Client: The target is a YqcC family protein from Thalassotalea, possibly a single domain of it: MNKSQQLKDLLVALQSELEVLALWQTELPSAAQLASTQPFCVDTLRFEQWLQFIFIPRISAMMDAKQPLPSQISLCPMAEESFKSHGEKAAKLINTIADIDELLSGQRHQTLFVQPQEFRL

The starting design is a 72-residue minibinder: RRRSRPYLVNIEDEDGNEFAYWVRSDGDTVTIRDGDDGDTITITVNLDDDENRYRVYDSSSGRTLYVYLIPR

Folding the sequences together gives this model.
């Protein structure tokens, strides 16, 4: 399975985990919020909104256009901070984000809910 | 002796790469990295005015970095 297909599967899983936690919303943020120049739109969006409205569409568009995917990405520290109030309920969401980090950058920056390295086959 | 405080560093470069990591300050400075293998850049954190956002020029790459620090 190539990296692009693995990433598509992870983005589907990411949306699914956001939906499970009721973090996937139907209301579009304002154009001003989406136009933030700060990292992760951290001044205007919650992290789950950045994932839904900025990250997922951006990566999907890059894959559709066959553009190089980001290799300087590390989302998990922000995810762990942003979702800490969800406790263990966010474990699958955190692991999905860590899988995305590892696929794109080659590194897993996870400190919470770390899974034993094992073959899941 | 010098104060050491954790910050969650959030960076976006001019190419739209976005990444976050934890650092500890050394006194009033935070050292960031321009990407995984890039050069390090030292930021003076102004704690008195609650400044969280910085625009930093990496002269070695010729790029501007947008940095947002979240103190803990």
């Amino acid at each position: 399975m190539n990296k692009s297909q693995q990433l598509k599967d992870l983005l589907v899983a990411l949306q699914s985990e956001l939906e499970v936690l009721a973090l996937w919303q139907t209301e579009l943020p304002s154009a001003a919020q989406l136009a933030s120049t700060q990292p992760f739109c951290v001044d205007t969006l919650r992290f789950e909104q950045w994932l839904q409205f900025i990250f997922i569409p951006r990566i999907s568009a890059m894959m559709d256009a066959k553009q190089p995917l980001p290799s300087q990405i590390s989302l998990c520290p922000m995810a762990e901070e942003s979702f800490k109030s969800h406790g263990e309920k966010a474990a699958k969401l955190i692991n999905t984000i860590a899988d995305i980090d590892e696929l794109l950058s080659g590194q897993r920056h996870q400190t919470l809910f770390v899974q034993p390295q094992e073959f899941r086959l | 002796r010098r104060r050491s405080r954790p910050y969650l560093v959030n960076i976006e470069d001019e190419d739209g790469n976005e990444f976050a990591y934890w650092v500890r300050s050394d006194g009033d400075t935070v050292t960031i990295r321009d990407g995984d293998d890039g050069d390090t850049i030292t930021i003076t954190v102004n704690l008195d005015d609650d400044e969280n956002r910085y625009r930093v020029y990496d002269s070695s790459s010729g790029r501007t970095l947008y940095v947002y620090l979240i103190p803990r």

What does the site look like?

Consultant: Every structure and binding effect here is computed rather than measured. The target offers a loop around Pro39 and Phe40, a stretch from Gln72 to Ser74, and a helix bearing Pro77, Met78 and Glu81. The binder's second strand pairs with the backbone of target Ser74, while its first and sixth strands add side-chain packing. Each candidate is compared with the parent sequence, the best design so far.

Client: Can a candidate with E12D and N17Q out-bind the parent sequence?

Consultant: No, it is predicted to fall far short, with no reliable pose. In the parent sequence, binder Glu12 rests on target Pro39 and binder Asn17 on target Gln72. Shortening one and lengthening the other may spoil the fit, but neither can be singled out.

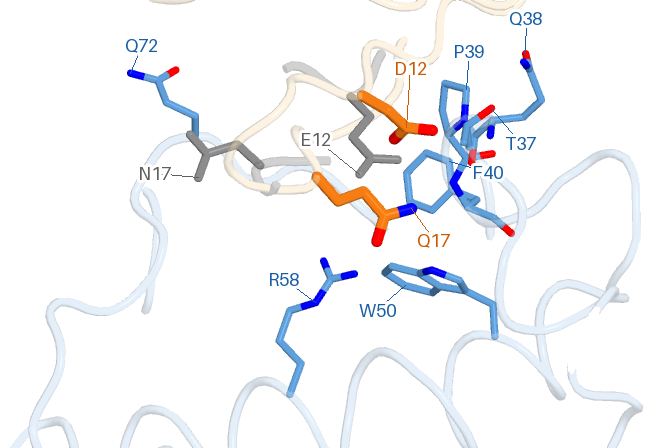
E12D and N17Q overlaid on the parent sequence's pose near target Pro39 and Gln72, with old side chains gray, new ones orange and target residues blue. Throughout, dashed lines are the polar contacts of just the one model drawn; the text follows the consensus of the predictions, so the two can differ.

Client: How would you describe the impact of Y21L with D36N?

Consultant: Negative, the prediction says. Binder Tyr21 grazes target Pro77, and leucine also brushes Ser74 and His109. Binder residue 36 loses a faint touch on target Gln72. Such marginal contacts don't explain the decline.

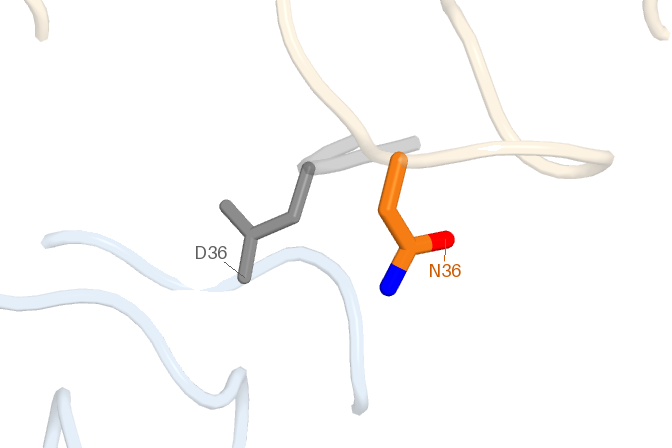
D36N, with the old binder overlaid on the new pose and no target residue close enough to draw.

Client: Is D37N deleterious to binding?

Consultant: No, it is predicted to be neutral. This binder loop position makes no lasting target contact, charged or uncharged. Binder Ala20 gains packing on target Met78, but the parent sequence stays.

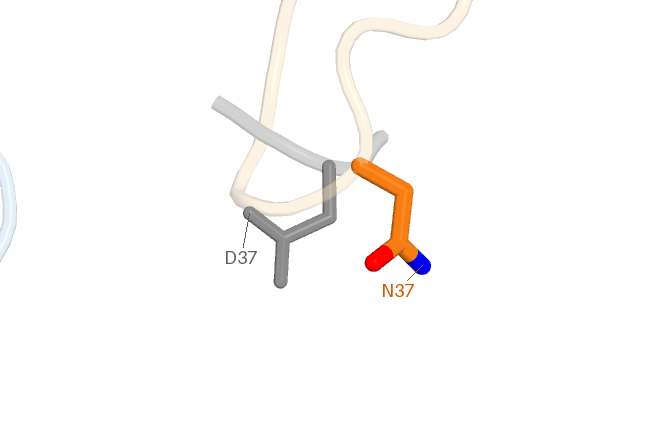
D37N, with no target residue close enough to draw.

Client: Say whether L8Y with Y68I raises binding.

Consultant: It doesn't; predicted binding drops sharply, and no convincing complex forms. Binder Leu8 normally sits against target Pro77, Met78 and Glu81, while binder Tyr68 covers target Gln38, Pro39 and Val42. Tyrosine may crowd the first patch, or isoleucine may underfill the second.

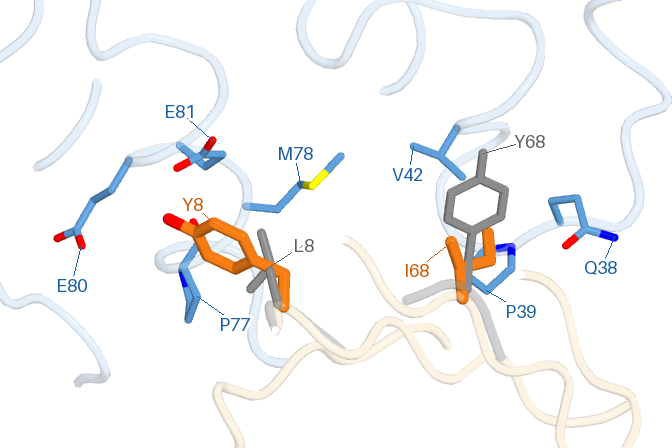
L8Y and Y68I overlaid on the parent sequence's pose, near target Pro39, Val42, Pro77 and Met78.

Client: For F19M with R72Y, which way does binding move?

Consultant: Neither way, as modelled. Binder Met19 keeps phenylalanine's packing on target Ile73 and Ser74 and adds Gln72. Binder Tyr72 trades arginine's salt bridge to target Glu81 for a hydrogen bond and packing, and removes a positive charge near target Lys84. Binder Arg53 loses its salt bridge to target Asp43. Gains and losses may cancel, and neither edit is kept.

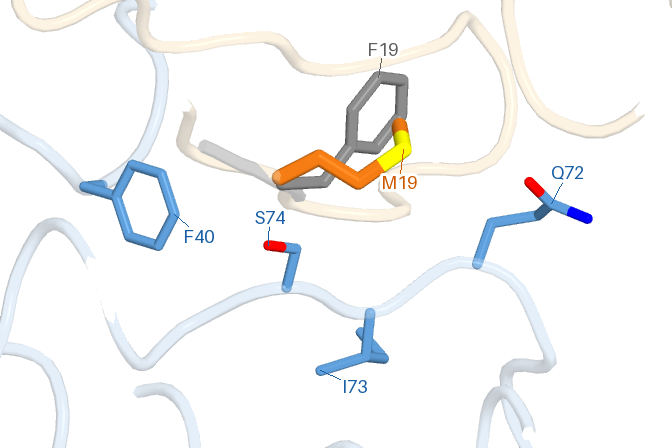
F19M beside target Phe40, Gln72, Ile73 and Ser74.

Client: Can E12S with D36N out-bind the parent sequence?

Consultant: Yes, the prediction says it can, and both edits carry forward. Binder Ser12 rests on target Pro39 as glutamate does, Asn36 remains peripheral, and binder Asn10 now reaches target Met78. Shedding negative charge might help, but the contacts don't establish which edit matters.

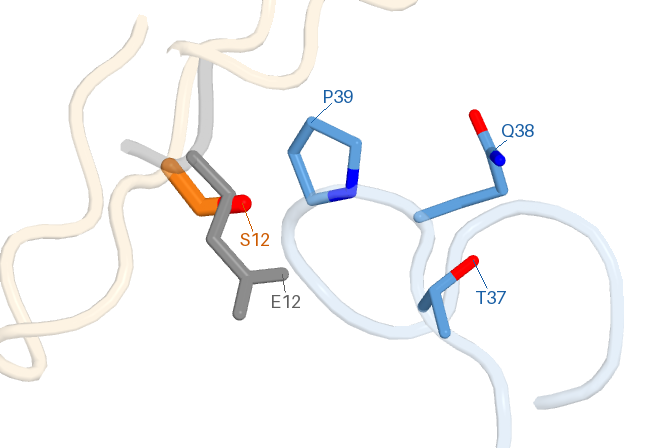
E12S beside target Thr37, Gln38 and Pro39.

Client: What impact does W22R have?

Consultant: Most likely a negative one, by prediction. Binder Trp22 only skims target Glu81, whereas arginine packs on Pro77 and forms a salt bridge with Glu80. Yet binder Asn10 loses target Met78. An exposed salt bridge may be too little compensation for that, or for losing the aromatic ring.

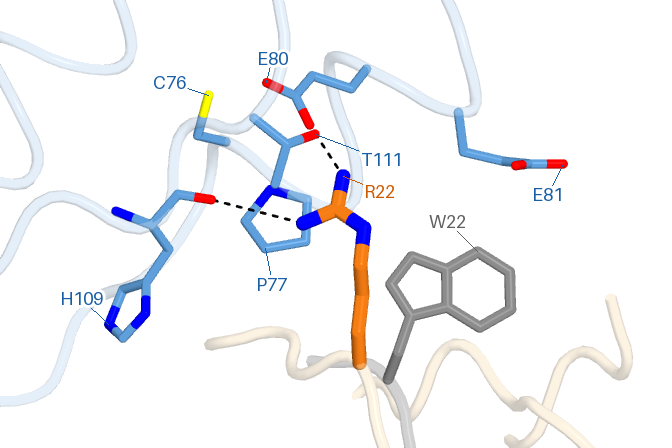
W22R near target Pro77, Glu80 and Glu81.

Client: Is I11T with E18R deleterious?

Consultant: Yes, severely so in the prediction, which finds no dependable pose. Binder Ile11 is only in glancing contact with target Pro39. Binder Glu18, however, packs on target Phe40 and Trp50, hydrogen-bonds to Phe40's backbone and pairs with Arg58. Reversing its charge is the likelier cause, though the edits aren't separated.

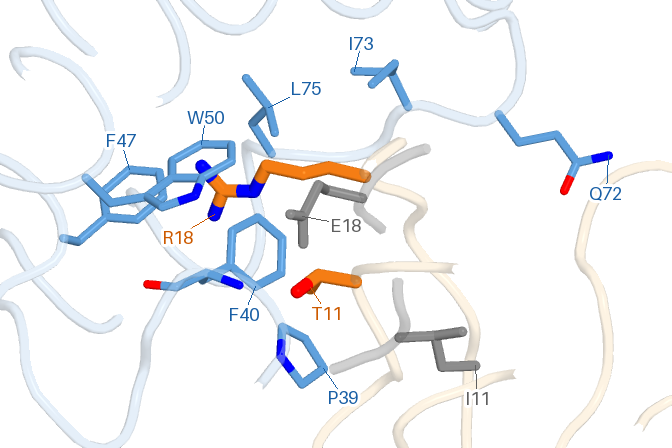
I11T and E18R overlaid on the parent sequence's pose, near target Pro39, Phe40 and Trp50.

Client: Does D37N raise binding in the current parent sequence?

Consultant: It doesn't; computed binding is flat again. Neither side chain holds a contact with the target, and the binder keeps Asp37.

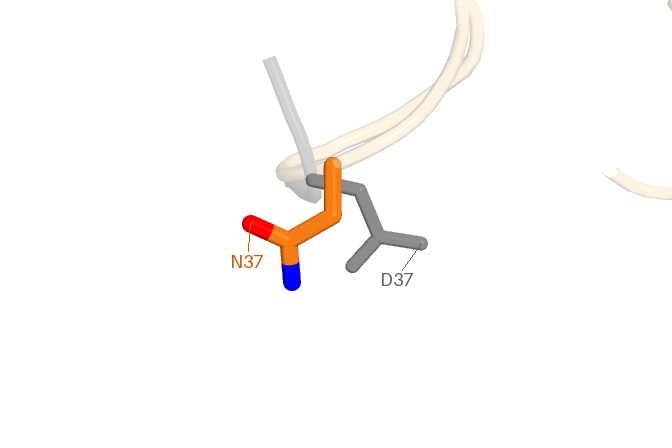
D37N in the current parent sequence, with no target residue near enough to show.

Client: For A20M, what is the direction of any change?

Consultant: Steeply downward in the prediction, with no trustworthy pose. Binder Ala20 tucks against target Phe40 while its backbone hydrogen-bonds to Ser74. There is probably no room for methionine without prying the paired backbones apart.

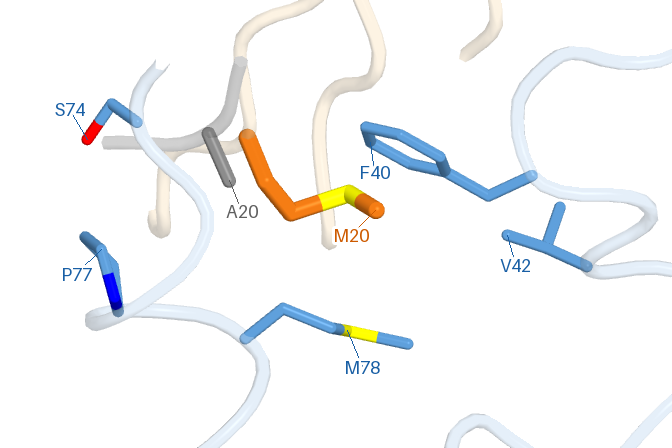
A20M among target Phe40, Val42, Ser74, Pro77 and Met78.

Client: Can N10L out-bind the parent sequence?

Consultant: Yes, it is expected to, and it is kept. Binder Leu10 retains asparagine's contacts with target Pro39, Phe40 and Met78 and adds Val42. A hydrocarbon side chain plausibly suits this nonpolar patch better than an amide. The gain comes despite binder Glu18 losing its salt bridge to target Arg58, and binder Asn17 leaving target Gln72.

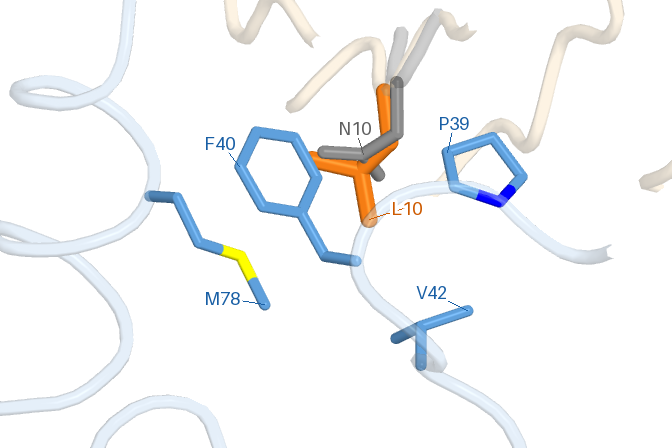
N10L among target Pro39, Phe40, Val42 and Met78.

Client: How would you describe the impact of D50G with Y66T?

Consultant: Positive, according to the prediction, so both join the parent sequence. Binder Thr66 settles on target Pro39, which tyrosine only grazes, and binder Asn17 regains target Gln72. Binder loop position 50 has no stable target contact either way. Threonine may fit more snugly, but glycine could also help by relaxing the loop.

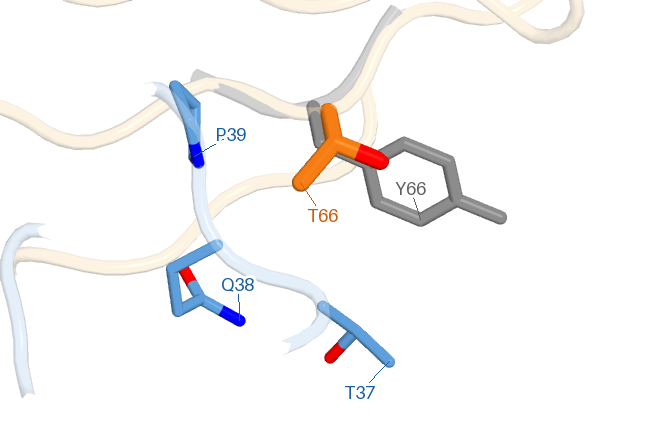
Y66T beside target Thr37, Gln38 and Pro39.

Client: Is F19S deleterious to binding?

Consultant: Yes, predicted binding weakens. Binder Phe19 lies across target Gln72, Ile73 and Ser74. Serine hydrogen-bonds to Gln72's backbone but gives up Ile73, and binder Ala20 and Trp22 lose target Pro77. Added polar bonds from binder Asn17 and Glu18 don't rescue it. Since methionine is tolerated in an earlier pair, nonpolar bulk seems to be what matters.

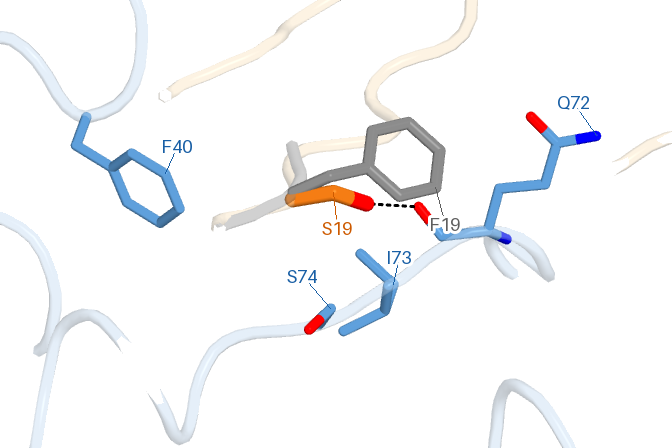
F19S beside target Phe40, Gln72, Ile73 and Ser74.

Client: Say whether L10V with Y21P raises binding.

Consultant: It doesn't; it greatly lowers predicted binding. Binder Val10 keeps target Pro39 and Phe40 but no longer reaches Val42 or Met78. Binder Pro21 loses tyrosine's packing on target Ser74 and His109, and, lacking a backbone NH, may distort the pairing strand. Either edit could be responsible.

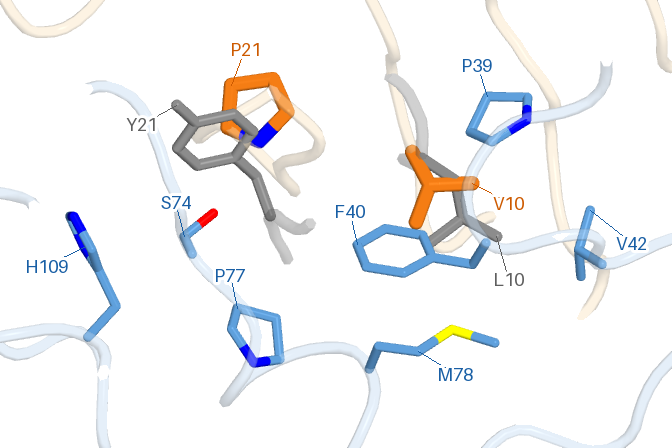
L10V and Y21P near target Phe40, Val42, Ser74, Met78 and His109.

Client: Which way does I11L move binding?

Consultant: There is no predicted shift. Both binder side chains merely brush target Pro39, so this conservative swap has little to alter. Ile11 stays.

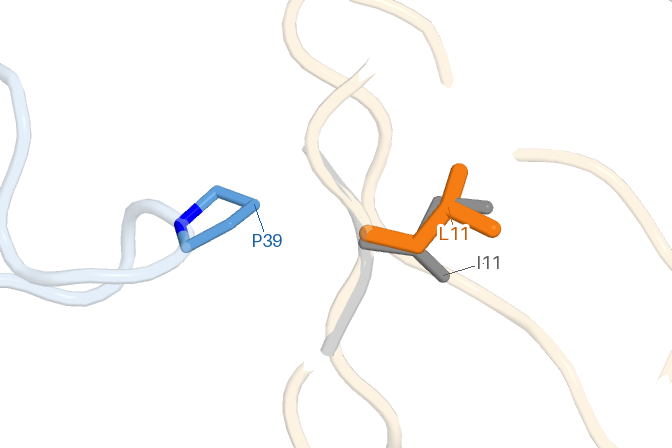
I11L near target Pro39.

Client: Can R53K out-bind the parent sequence?

Consultant: No, the prediction is a tie, and Arg53 stays. Binder Lys53 still packs on target Gln38 but lacks arginine's salt bridge to Asp43, suggesting that bridge contributes little.

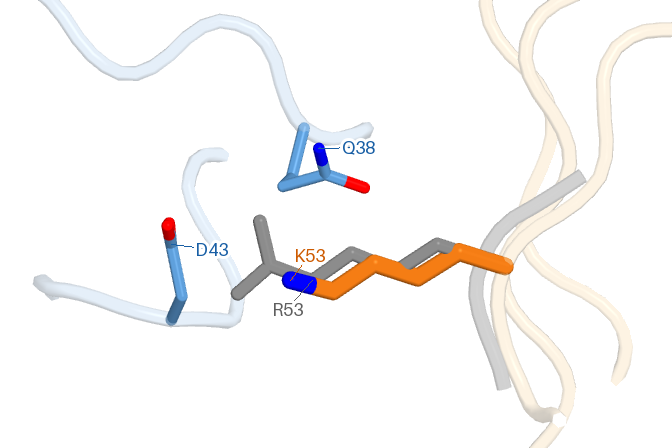
R53K beside target Gln38 and Asp43.

Client: Which design is best overall?

Consultant: The one carrying N10L, E12S, D36N, D50G and Y66T. It is predicted to bind far better than the starting design, with a confidently modelled interface. Its sequence is: RRRSRPYLVLISDEDGNEFAYWVRSDGDTVTIRDGNDGDTITITVNLDDGENRYRVYDSSSGRTLTVYLIPR

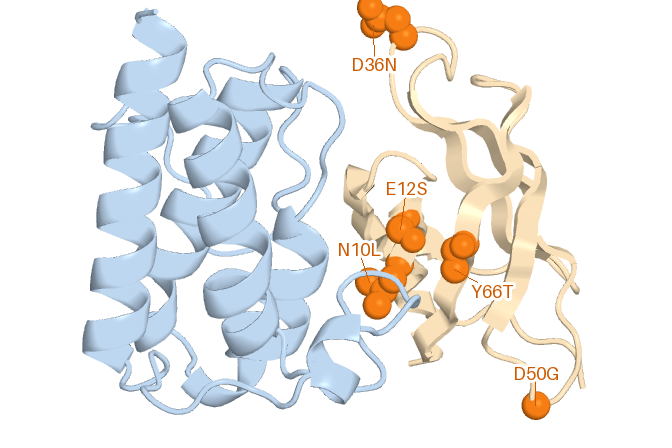
The final complex, with the target pale blue, the binder pale orange and side chains that differ from the start as orange spheres.

Client: So what does this target want from a binder?

Consultant: The predictions favor a strand paired with target Ser74, flanked by nonpolar packing. On the binder, that means a small Ala20 against target Phe40, a bulky nonpolar residue at 19 over target Ile73, and Leu10 spanning target Pro39, Phe40, Val42 and Met78. Trp22 near target Pro77 is preferred to arginine.

Evidence from paired edits is less certain, but supports keeping binder Glu18 by target Phe40 and Trp50, along with Leu8, Tyr21 and Tyr68. Small Ser12 and Thr66 appear to suit target Pro39.

The predictions argue against enlarging binder position 20 or shrinking 19 and, more tentatively, against a positive charge at 18 or proline at 21. They also caution against trading packing for salt bridges or hydrogen bonds, since those additions don't reliably improve modelled binding here.